# Editing a minibinder against a TetR-type regulator

A lone histidine stands out among the leucines, isoleucines and glutamates of this binding site. The target is a *Lacrimispora* sp. transcriptional regulator containing a TetR C-terminal Firmicutes-type domain, and the sequence shown may be only one domain of the protein.

Target: MNTLSDIFDEEYTKIMGTLDDDMNSFDKLIETSRHLFRFIEESVPVELLSILYSSQIVKKGKKHLLDQQRVYYKVLQQIISEGQSRNQIKNDKSFWELSKIYAMQERAVLYDWCICEGNYPLSSYGIDLLEMFLKDIKID

Starting binder, 66 residues: DSSDDRRSALEAVAELAREIVGESGDLSEDEIERIIRIIEIFLREYGASDIQIRVAKAIFREILSP

In silico complex, binder last:
Amino acid sequence: MNTLSDIFDEEYTKIMGTLDDDMNSFDKLIETSRHLFRFIEESVPVELLSILYSSQIVKKGKKHLLDQQRVYYKVLQQIISEGQSRNQIKNDKSFWELSKIYAMQERAVLYDWCICEGNYPLSSYGIDLLEMFLKDIKID
Amino acid sequence: DSSDDRRSALEAVAELAREIVGESGDLSEDEIERIIRIIEIFLREYGASDIQIRVAKAIFREILSP
């Protein structure tokens, strides 16, 4: 069965295999998001993404968007934890908390893209928004 | 022109999804898979790519499952 997790785990595997080990960890986060946004922009009908979000809000019980067992959350936690150990990402919150904050900001941009009916380039303008919202976690 | 037809098909599929969002707990696994097969056939007829169809099916499984 091809679940949402199956499809997106494939995409996370692709991008993680291409990231330079020496790359700044905040930049790794942003490049991971760029790959995700490009995949969504190319392969996920905005109308269906809109319905997925609506259903997640109103549905009782288990929610895919918050499932901590997803490879998505594990990837974010790994990159953030490494960034904190390298003094590239701030240590004022745990990597667990920062991964949830990061995922929340990604959803916020994706939700805005849905409300705008997909009428801006998600993998460029959407990434600019994401980076602007999250730059304060980066240590220069 | 065929991209306009595909967009119209995706909009119709999204409208169907909106109508059934509150009823997902009442459907059996067999009923869900029947709906998904119909959606796949419909989208293939209008030229959706293999990956677009995979994603659409996965979204419907998510919204229709308890």

All structures and binding effects here are computed, not observed. Each variant is made from the incumbent, the best design so far, and compared with it. Edits carry forward only when their variant becomes the incumbent.

## Glu62Thr

Is binding lost with Glu62Thr?

Result: Yes, predicted binding declines. On the binder's third helix, Glu62 lies against target Leu4, Leu52 and His64 and forms a backbone hydrogen bond to target Lys59. Threonine keeps only Leu52, probably because it lacks the reach.

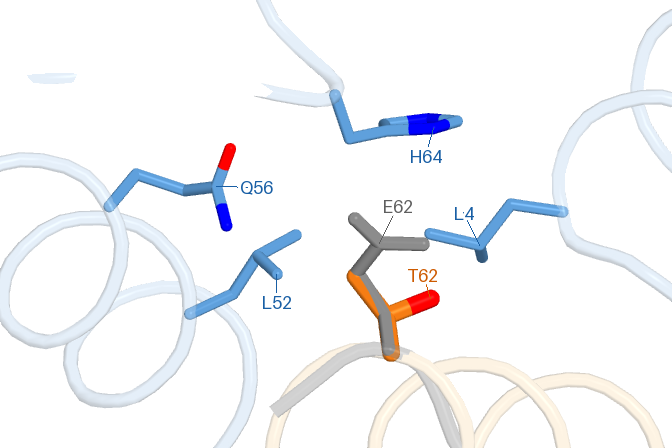
Glu62Thr is shown with the old side chain gray, the new one orange, and target Leu4, Leu52, Gln56 and His64 blue. In every panel, a dashed line is a polar contact in that particular model; some don't hold up in repeat predictions, and the text doesn't count them.

## Ala58Tyr and Ile63Gln

Would Ala58Tyr with Ile63Gln help or hurt the interaction?

Result: Hurt, and badly, in the prediction. In the incumbent's third helix, Ala58 fits against target Thr3 and Leu4, and Ile63 against target Ile51, Leu52 and Ser55. The variant cannot be placed reliably on the target. Crowding by tyrosine, a polar glutamine on a greasy patch, or both could be responsible.

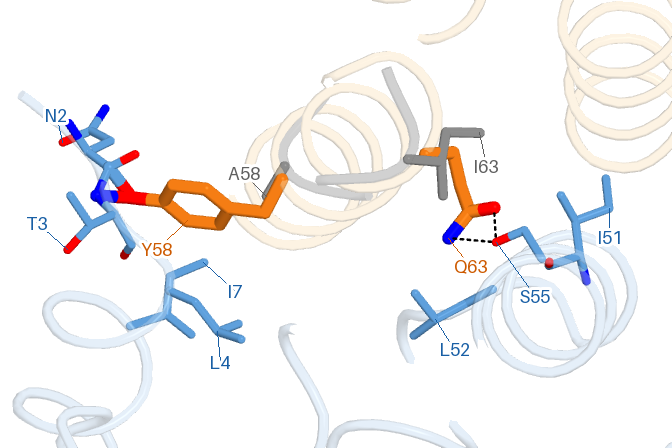
Ala58Tyr and Ile63Gln appear with target Thr3, Leu4, Ile51, Leu52 and Ser55.

## Ala56Met

Does Ala56Met reduce the binder's hold on the target?

Result: Yes, the modelled hold is reduced. Ala56, on the third helix, only grazes target Leu48, while methionine rests against both Leu48 and Pro45. However, binder Ala17 and Arg18 lose target Ile51, suggesting that the long side chain displaces the first helix.

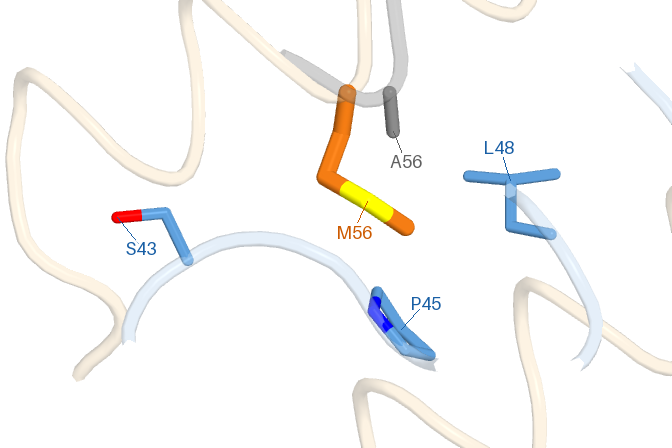
Ala56Met appears with target Ser43, Pro45 and Leu48.

## Ala56Val

After Ala56Val, does the binder attach better?

Result: No, predicted attachment is about as before. Valine also reaches target Pro45 and Leu48. Binder Val21 replaces Ala17 against target Ile51, and binder Leu10 loses target Pro45, so gains and losses may cancel.

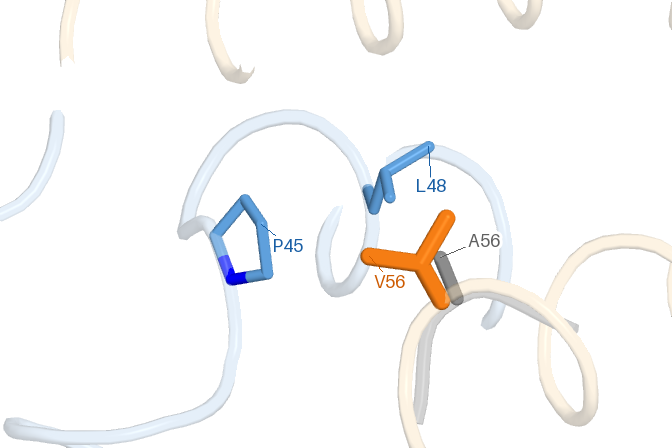
Ala56Val appears with target Pro45 and Leu48.

## Leu16Tyr

Is binding lost with Leu16Tyr?

Result: No, predicted binding improves, and this variant becomes the incumbent. Neither residue at this first-helix position touches the target consistently, so the contacts do not explain the gain.

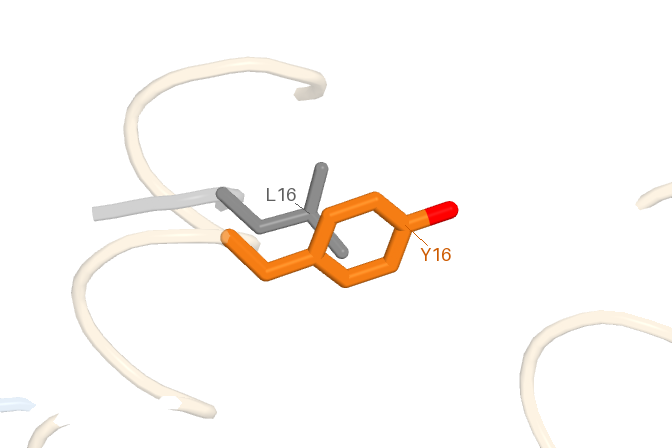
Leu16Tyr is shown with no target residue near enough to draw.

## Ile59Met and Ser65Gly

Would Ile59Met with Ser65Gly help or hurt?

Result: Hurt, according to the prediction. On the third helix, Ile59 touches target Leu48, and methionine adds Leu4, Val44, Leu49 and Leu52. Gly65, in the binder's tail, forms a backbone hydrogen bond to target Lys59. Yet binder Glu62 loses its salt bridge to that lysine and its hydrogen bond to target Gln56. Those losses may outweigh the extra packing, though neither edit can be singled out.

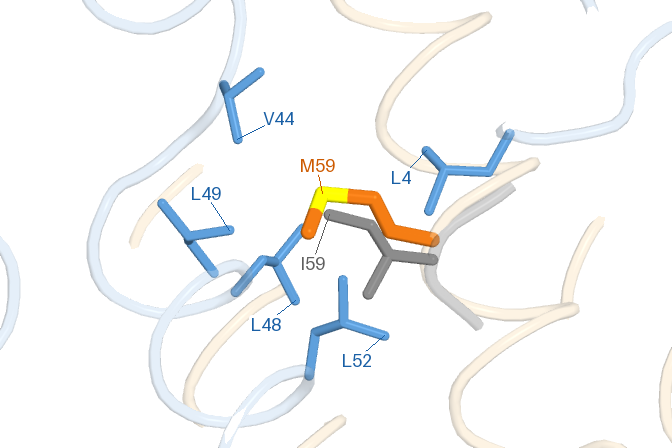
Ile59Met appears with target Leu4, Val44, Leu48, Leu49 and Leu52.

## Ala17Leu and Arg18Gln

Do Ala17Leu and Arg18Gln loosen the binder's hold?

Result: No, the computed hold becomes firmer, and both edits enter the incumbent. These first-helix positions touch target Ile51 before and after, and binder Ile63 now joins them. Better burial of that hydrophobic side chain is a plausible effect of the pair.

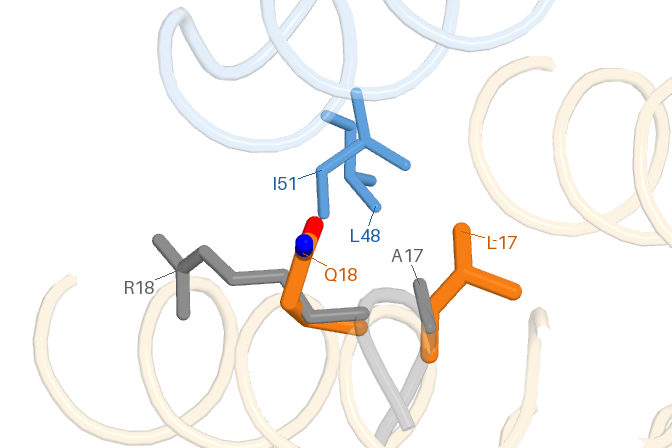
Ala17Leu and Arg18Gln appear with target Leu48 and Ile51.

## Glu62Asp

After Glu62Asp, does the binder attach better?

Result: No, it is predicted to attach less well. Aspartate retains target Leu52 but gives up Leu4, His64 and the salt bridge to Lys59. It has the same charge on a chain one carbon shorter, so length appears to matter.

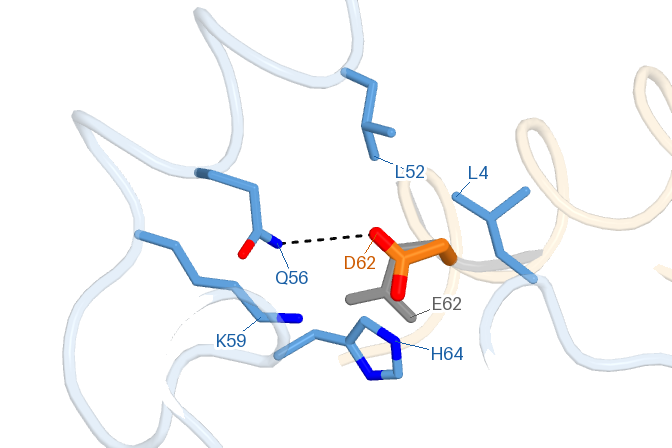
Glu62Asp appears with target Leu4, Leu52, Gln56, Lys59 and His64.

## Arg54Asp and Ala56Gly

Is binding lost with Arg54Asp and Ala56Gly?

Result: Yes, predicted binding declines sharply. From the third helix, Arg54 hydrogen-bonds to target Asn2, lies along Ile7 and forms a salt bridge with Glu10. Aspartate merely brushes the first two and cannot pair with the negative Glu10. Glycine grazes target Leu48 as alanine does, but its flexibility may also weaken the helix.

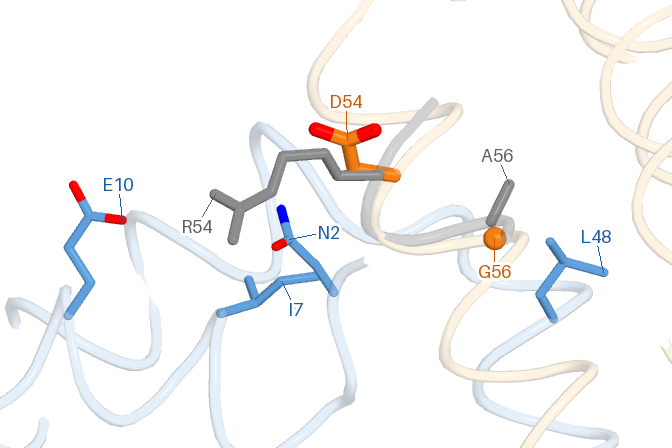
Arg54Asp and Ala56Gly appear with target Asn2, Ile7, Glu10 and Leu48.

## Ile63Val

Would Ile63Val help or hurt the interaction?

Result: Help, in the prediction, and Val63 joins the incumbent. Both side chains meet target Ile51, Leu52 and Ser55. The smaller one may fit more comfortably, but the contacts alone do not account for the improvement.

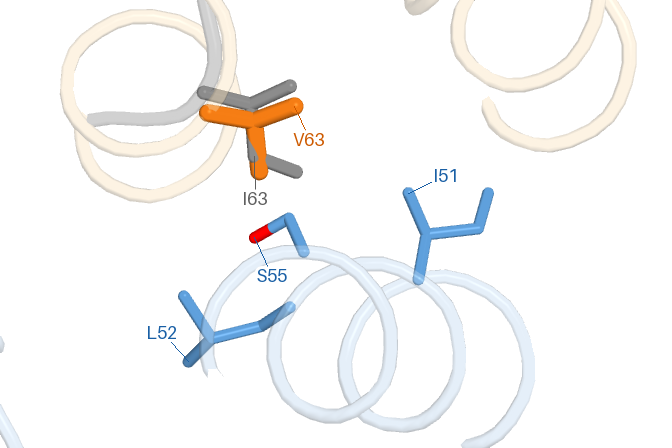
Ile63Val appears with target Ile51, Leu52 and Ser55.

## Val55Thr and Val63Tyr

Do Val55Thr and Val63Tyr reduce the binder's hold?

Result: Yes, the expected hold is greatly reduced, and no dependable bound arrangement emerges. Threonine puts a hydroxyl where Val55, on the third helix, meets hydrophobic target Ile7 and Val44. Tyrosine puts a large ring where Val63 meets target Ile51, Leu52 and Ser55. Either could spoil the fit.

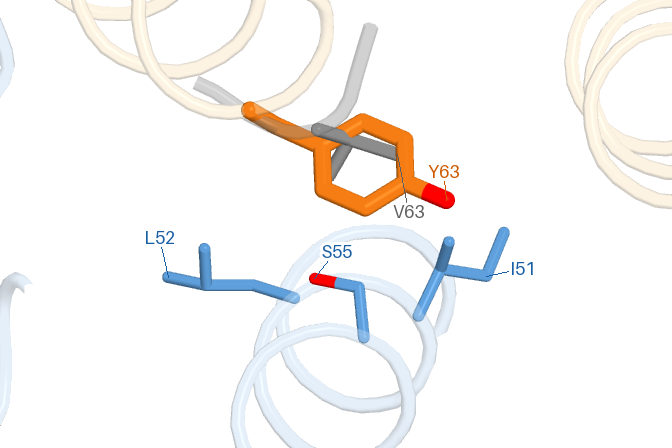
Val63Tyr, laid onto the earlier design's pose, appears with target Ile51, Leu52 and Ser55.

## Glu11Arg

After Glu11Arg, does the binder attach better?

Result: No, modelled attachment is about as before. Binder Glu11, on the first helix, sits near the similarly charged target Glu47. Arginine removes that pairing but hardly touches Glu47, which may be why reversing the charge achieves little.

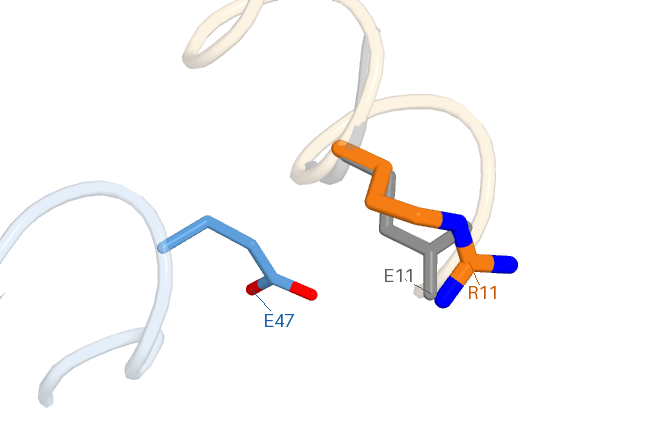
Glu11Arg appears with target Glu47.

## Glu29Asp and Glu62Asp

Is binding lost with Glu29Asp and Glu62Asp?

Result: Yes, computed binding declines. Position 29, on the second helix, has no lasting target contact either way. Asp62 touches target Thr3 and makes backbone-mediated hydrogen bonds with Leu4 and Lys59. These apparently fail to replace glutamate's packing, its salt bridge and its hydrogen bond to target Gln56.

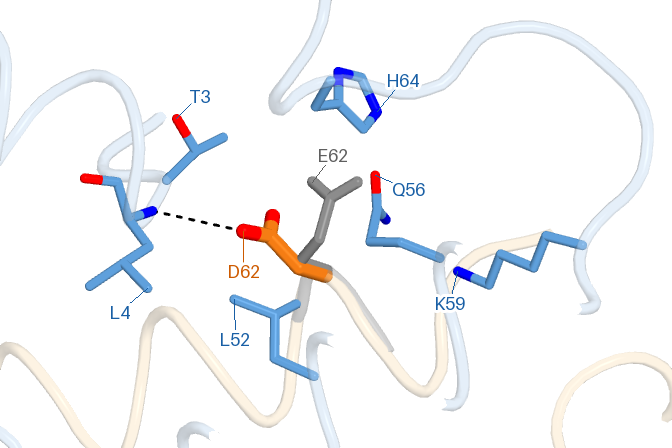
Glu62Asp appears with target Thr3, Leu4, Leu52, Gln56, Lys59 and His64.

## Glu62Asp alone, with Val63 in place

Would Glu62Asp by itself help or hurt this incumbent?

Result: Hurt, the prediction says. Aspartate touches target Thr3 and Leu52 and makes the same backbone bonds, but loses His64, Gln56 and the Lys59 salt bridge. Shortening this side chain is therefore enough for a predicted decline without Glu29Asp.

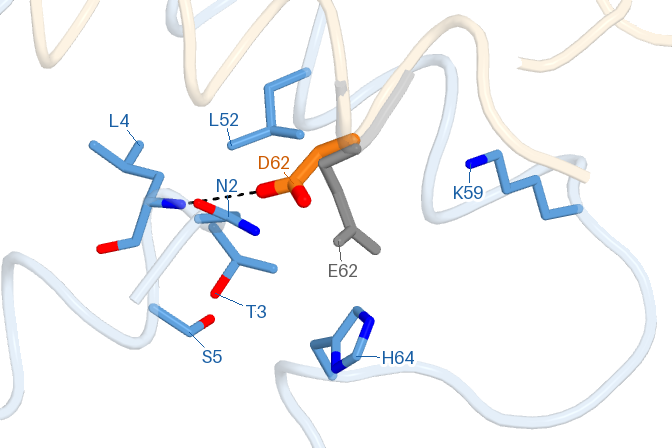
Glu62Asp appears with target Thr3, Leu4, Leu52, Lys59 and His64.

## Arg54Ile and Ala58His

Do Arg54Ile and Ala58His weaken the binder's hold?

Result: Yes, the predicted hold is far weaker. Isoleucine keeps target Ile7 but cannot bond to Asn2 or Glu10. Histidine keeps target Leu4 but loses Thr3, while binder Glu62 loses Leu4 and its salt bridge. Missing polar bonds and crowding may both contribute.

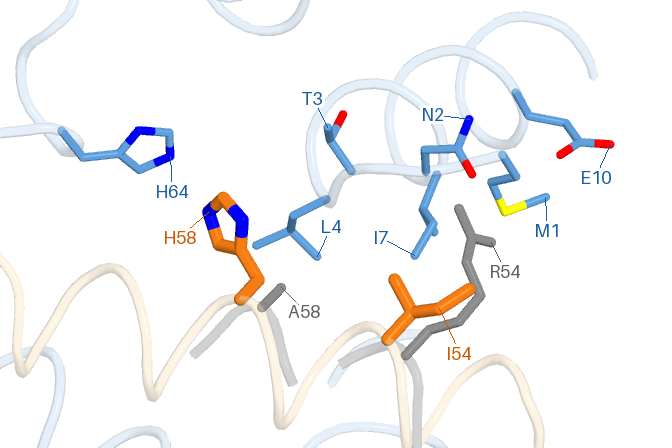
Arg54Ile and Ala58His appear with target Asn2, Thr3, Leu4, Ile7 and Glu10.

## Glu29Arg

After Glu29Arg, does the binder attach better?

Result: No, it is expected to attach about as before. Glutamate makes no regular contact and arginine only skims target Met1, suggesting a peripheral position.

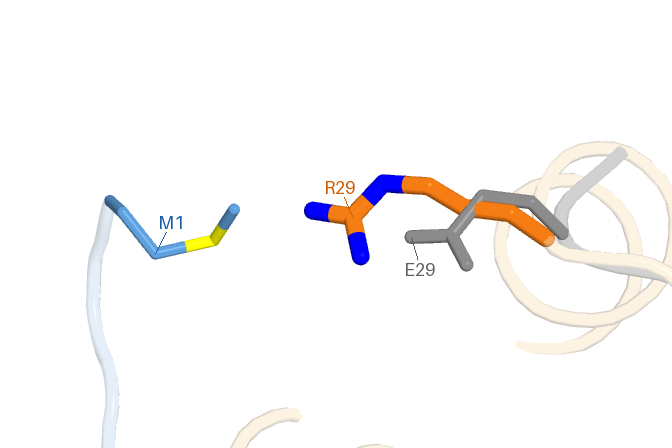
Glu29Arg appears with target Met1.

## Ala14Phe and Pro66Gln

Is binding lost with Ala14Phe and Pro66Gln?

Result: Yes, modelled binding falls steeply. Ala14, on the first helix, nestles against target Glu47 and Leu48. Phenylalanine meets target Ile51 instead, perhaps because the ring cannot fit alanine's space. At the binder's end, glutamine rests on target Lys59, which proline scarcely reaches. The two effects cannot be separated.

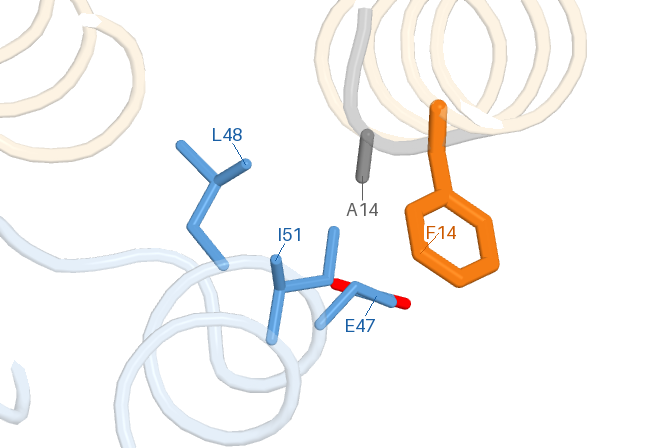
Ala14Phe appears with target Glu47, Leu48 and Ile51.

## Ala58Ser

Would Ala58Ser help or hurt the interaction?

Result: Hurt, as computed. Serine keeps alanine's contacts with target Thr3 and Leu4, but binder Glu62 loses Leu4. Even a small hydroxyl may be costly in a close, partly hydrophobic space.

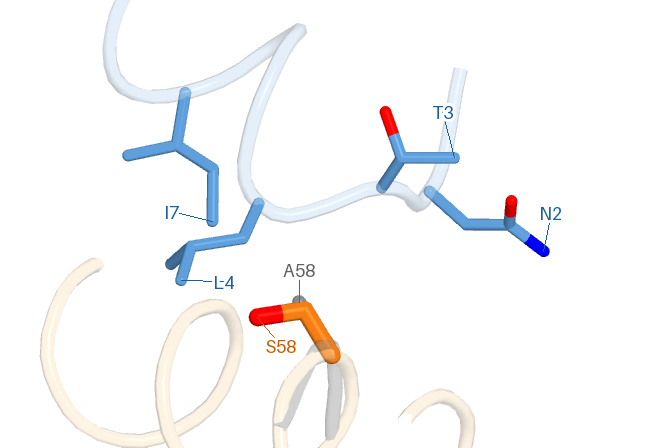
Ala58Ser appears with target Asn2, Thr3, Leu4 and Ile7.

## Ala48Val and Ile51Met

Do Ala48Val and Ile51Met reduce the binder's hold?

Result: No, the predicted hold becomes firmer, and both edits are kept. Binder position 48, in a loop, has no consistent target contact before or after. On the third helix, binder Ile51 touches target Phe39 and Ser43, whereas methionine keeps only Phe39. Its flexible chain may suit the aromatic ring, but no new contact explains the gain, which belongs to the pair.

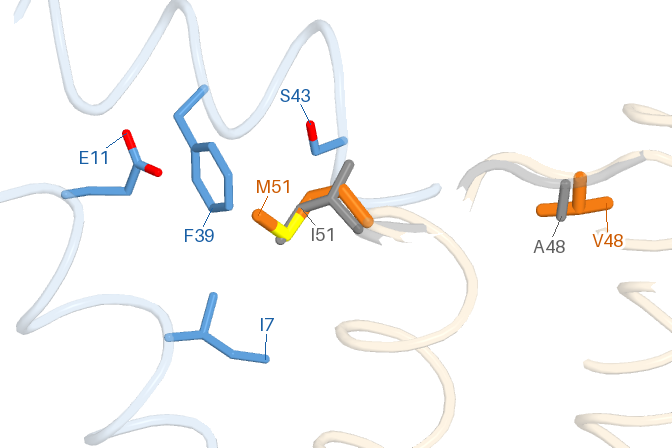
Ile51Met and Ala48Val appear with target Ile7, Glu11, Phe39 and Ser43.

## The final design

The best design combines Leu16Tyr, Ala17Leu, Arg18Gln, Ala48Val, Ile51Met and Ile63Val. It is predicted to bind far better than the start, with a confidently modelled interface.

Final binder: DSSDDRRSALEAVAEYLQEIVGESGDLSEDEIERIIRIIEIFLREYGVSDMQIRVAKAIFREVLSP

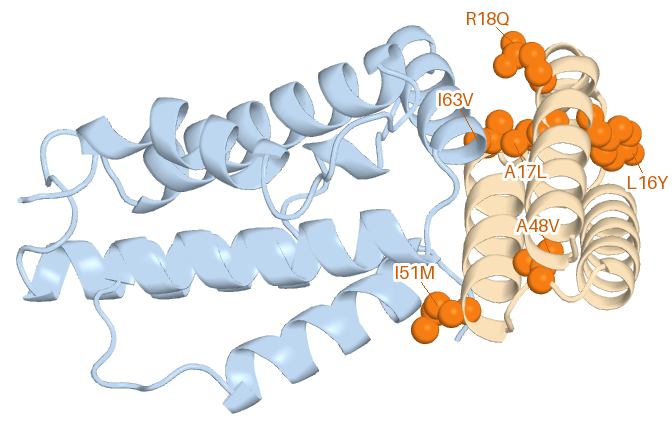
The whole complex shows the target in pale blue, the binder in pale orange, and side chains changed from the start as orange spheres.

## What this target wants from a binder

The predictions favor a third helix carrying two long, charged side chains. Binder Arg54 reaches target Asn2, Ile7 and Glu10. Binder Glu62 spans target Leu4, Leu52 and His64 while pairing with Lys59.

Around them, the predictions favor modest hydrophobic side chains: binder Val55 against target Ile7 and Val44, Ala58 against target Thr3 and Leu4, Ile59 against target Leu48, and Val63 against target Ile51, Leu52 and Ser55. Binder Met51, favored together with Val48, meets target Phe39. On the first helix, the preferred design keeps Ala14 small, covers target Ile51 with Leu17 and Gln18, and includes Tyr16 despite its lack of contact.

The predictions argue against shortening binder Glu62, adding a hydroxyl at 58 or placing methionine at 56. Replacing Arg54, making 55 polar and putting rings at 14, 58 or 63 all accompany large predicted losses, although each occurs only alongside another edit. Extra packing is not favored for its own sake, especially when existing contacts are lost in exchange.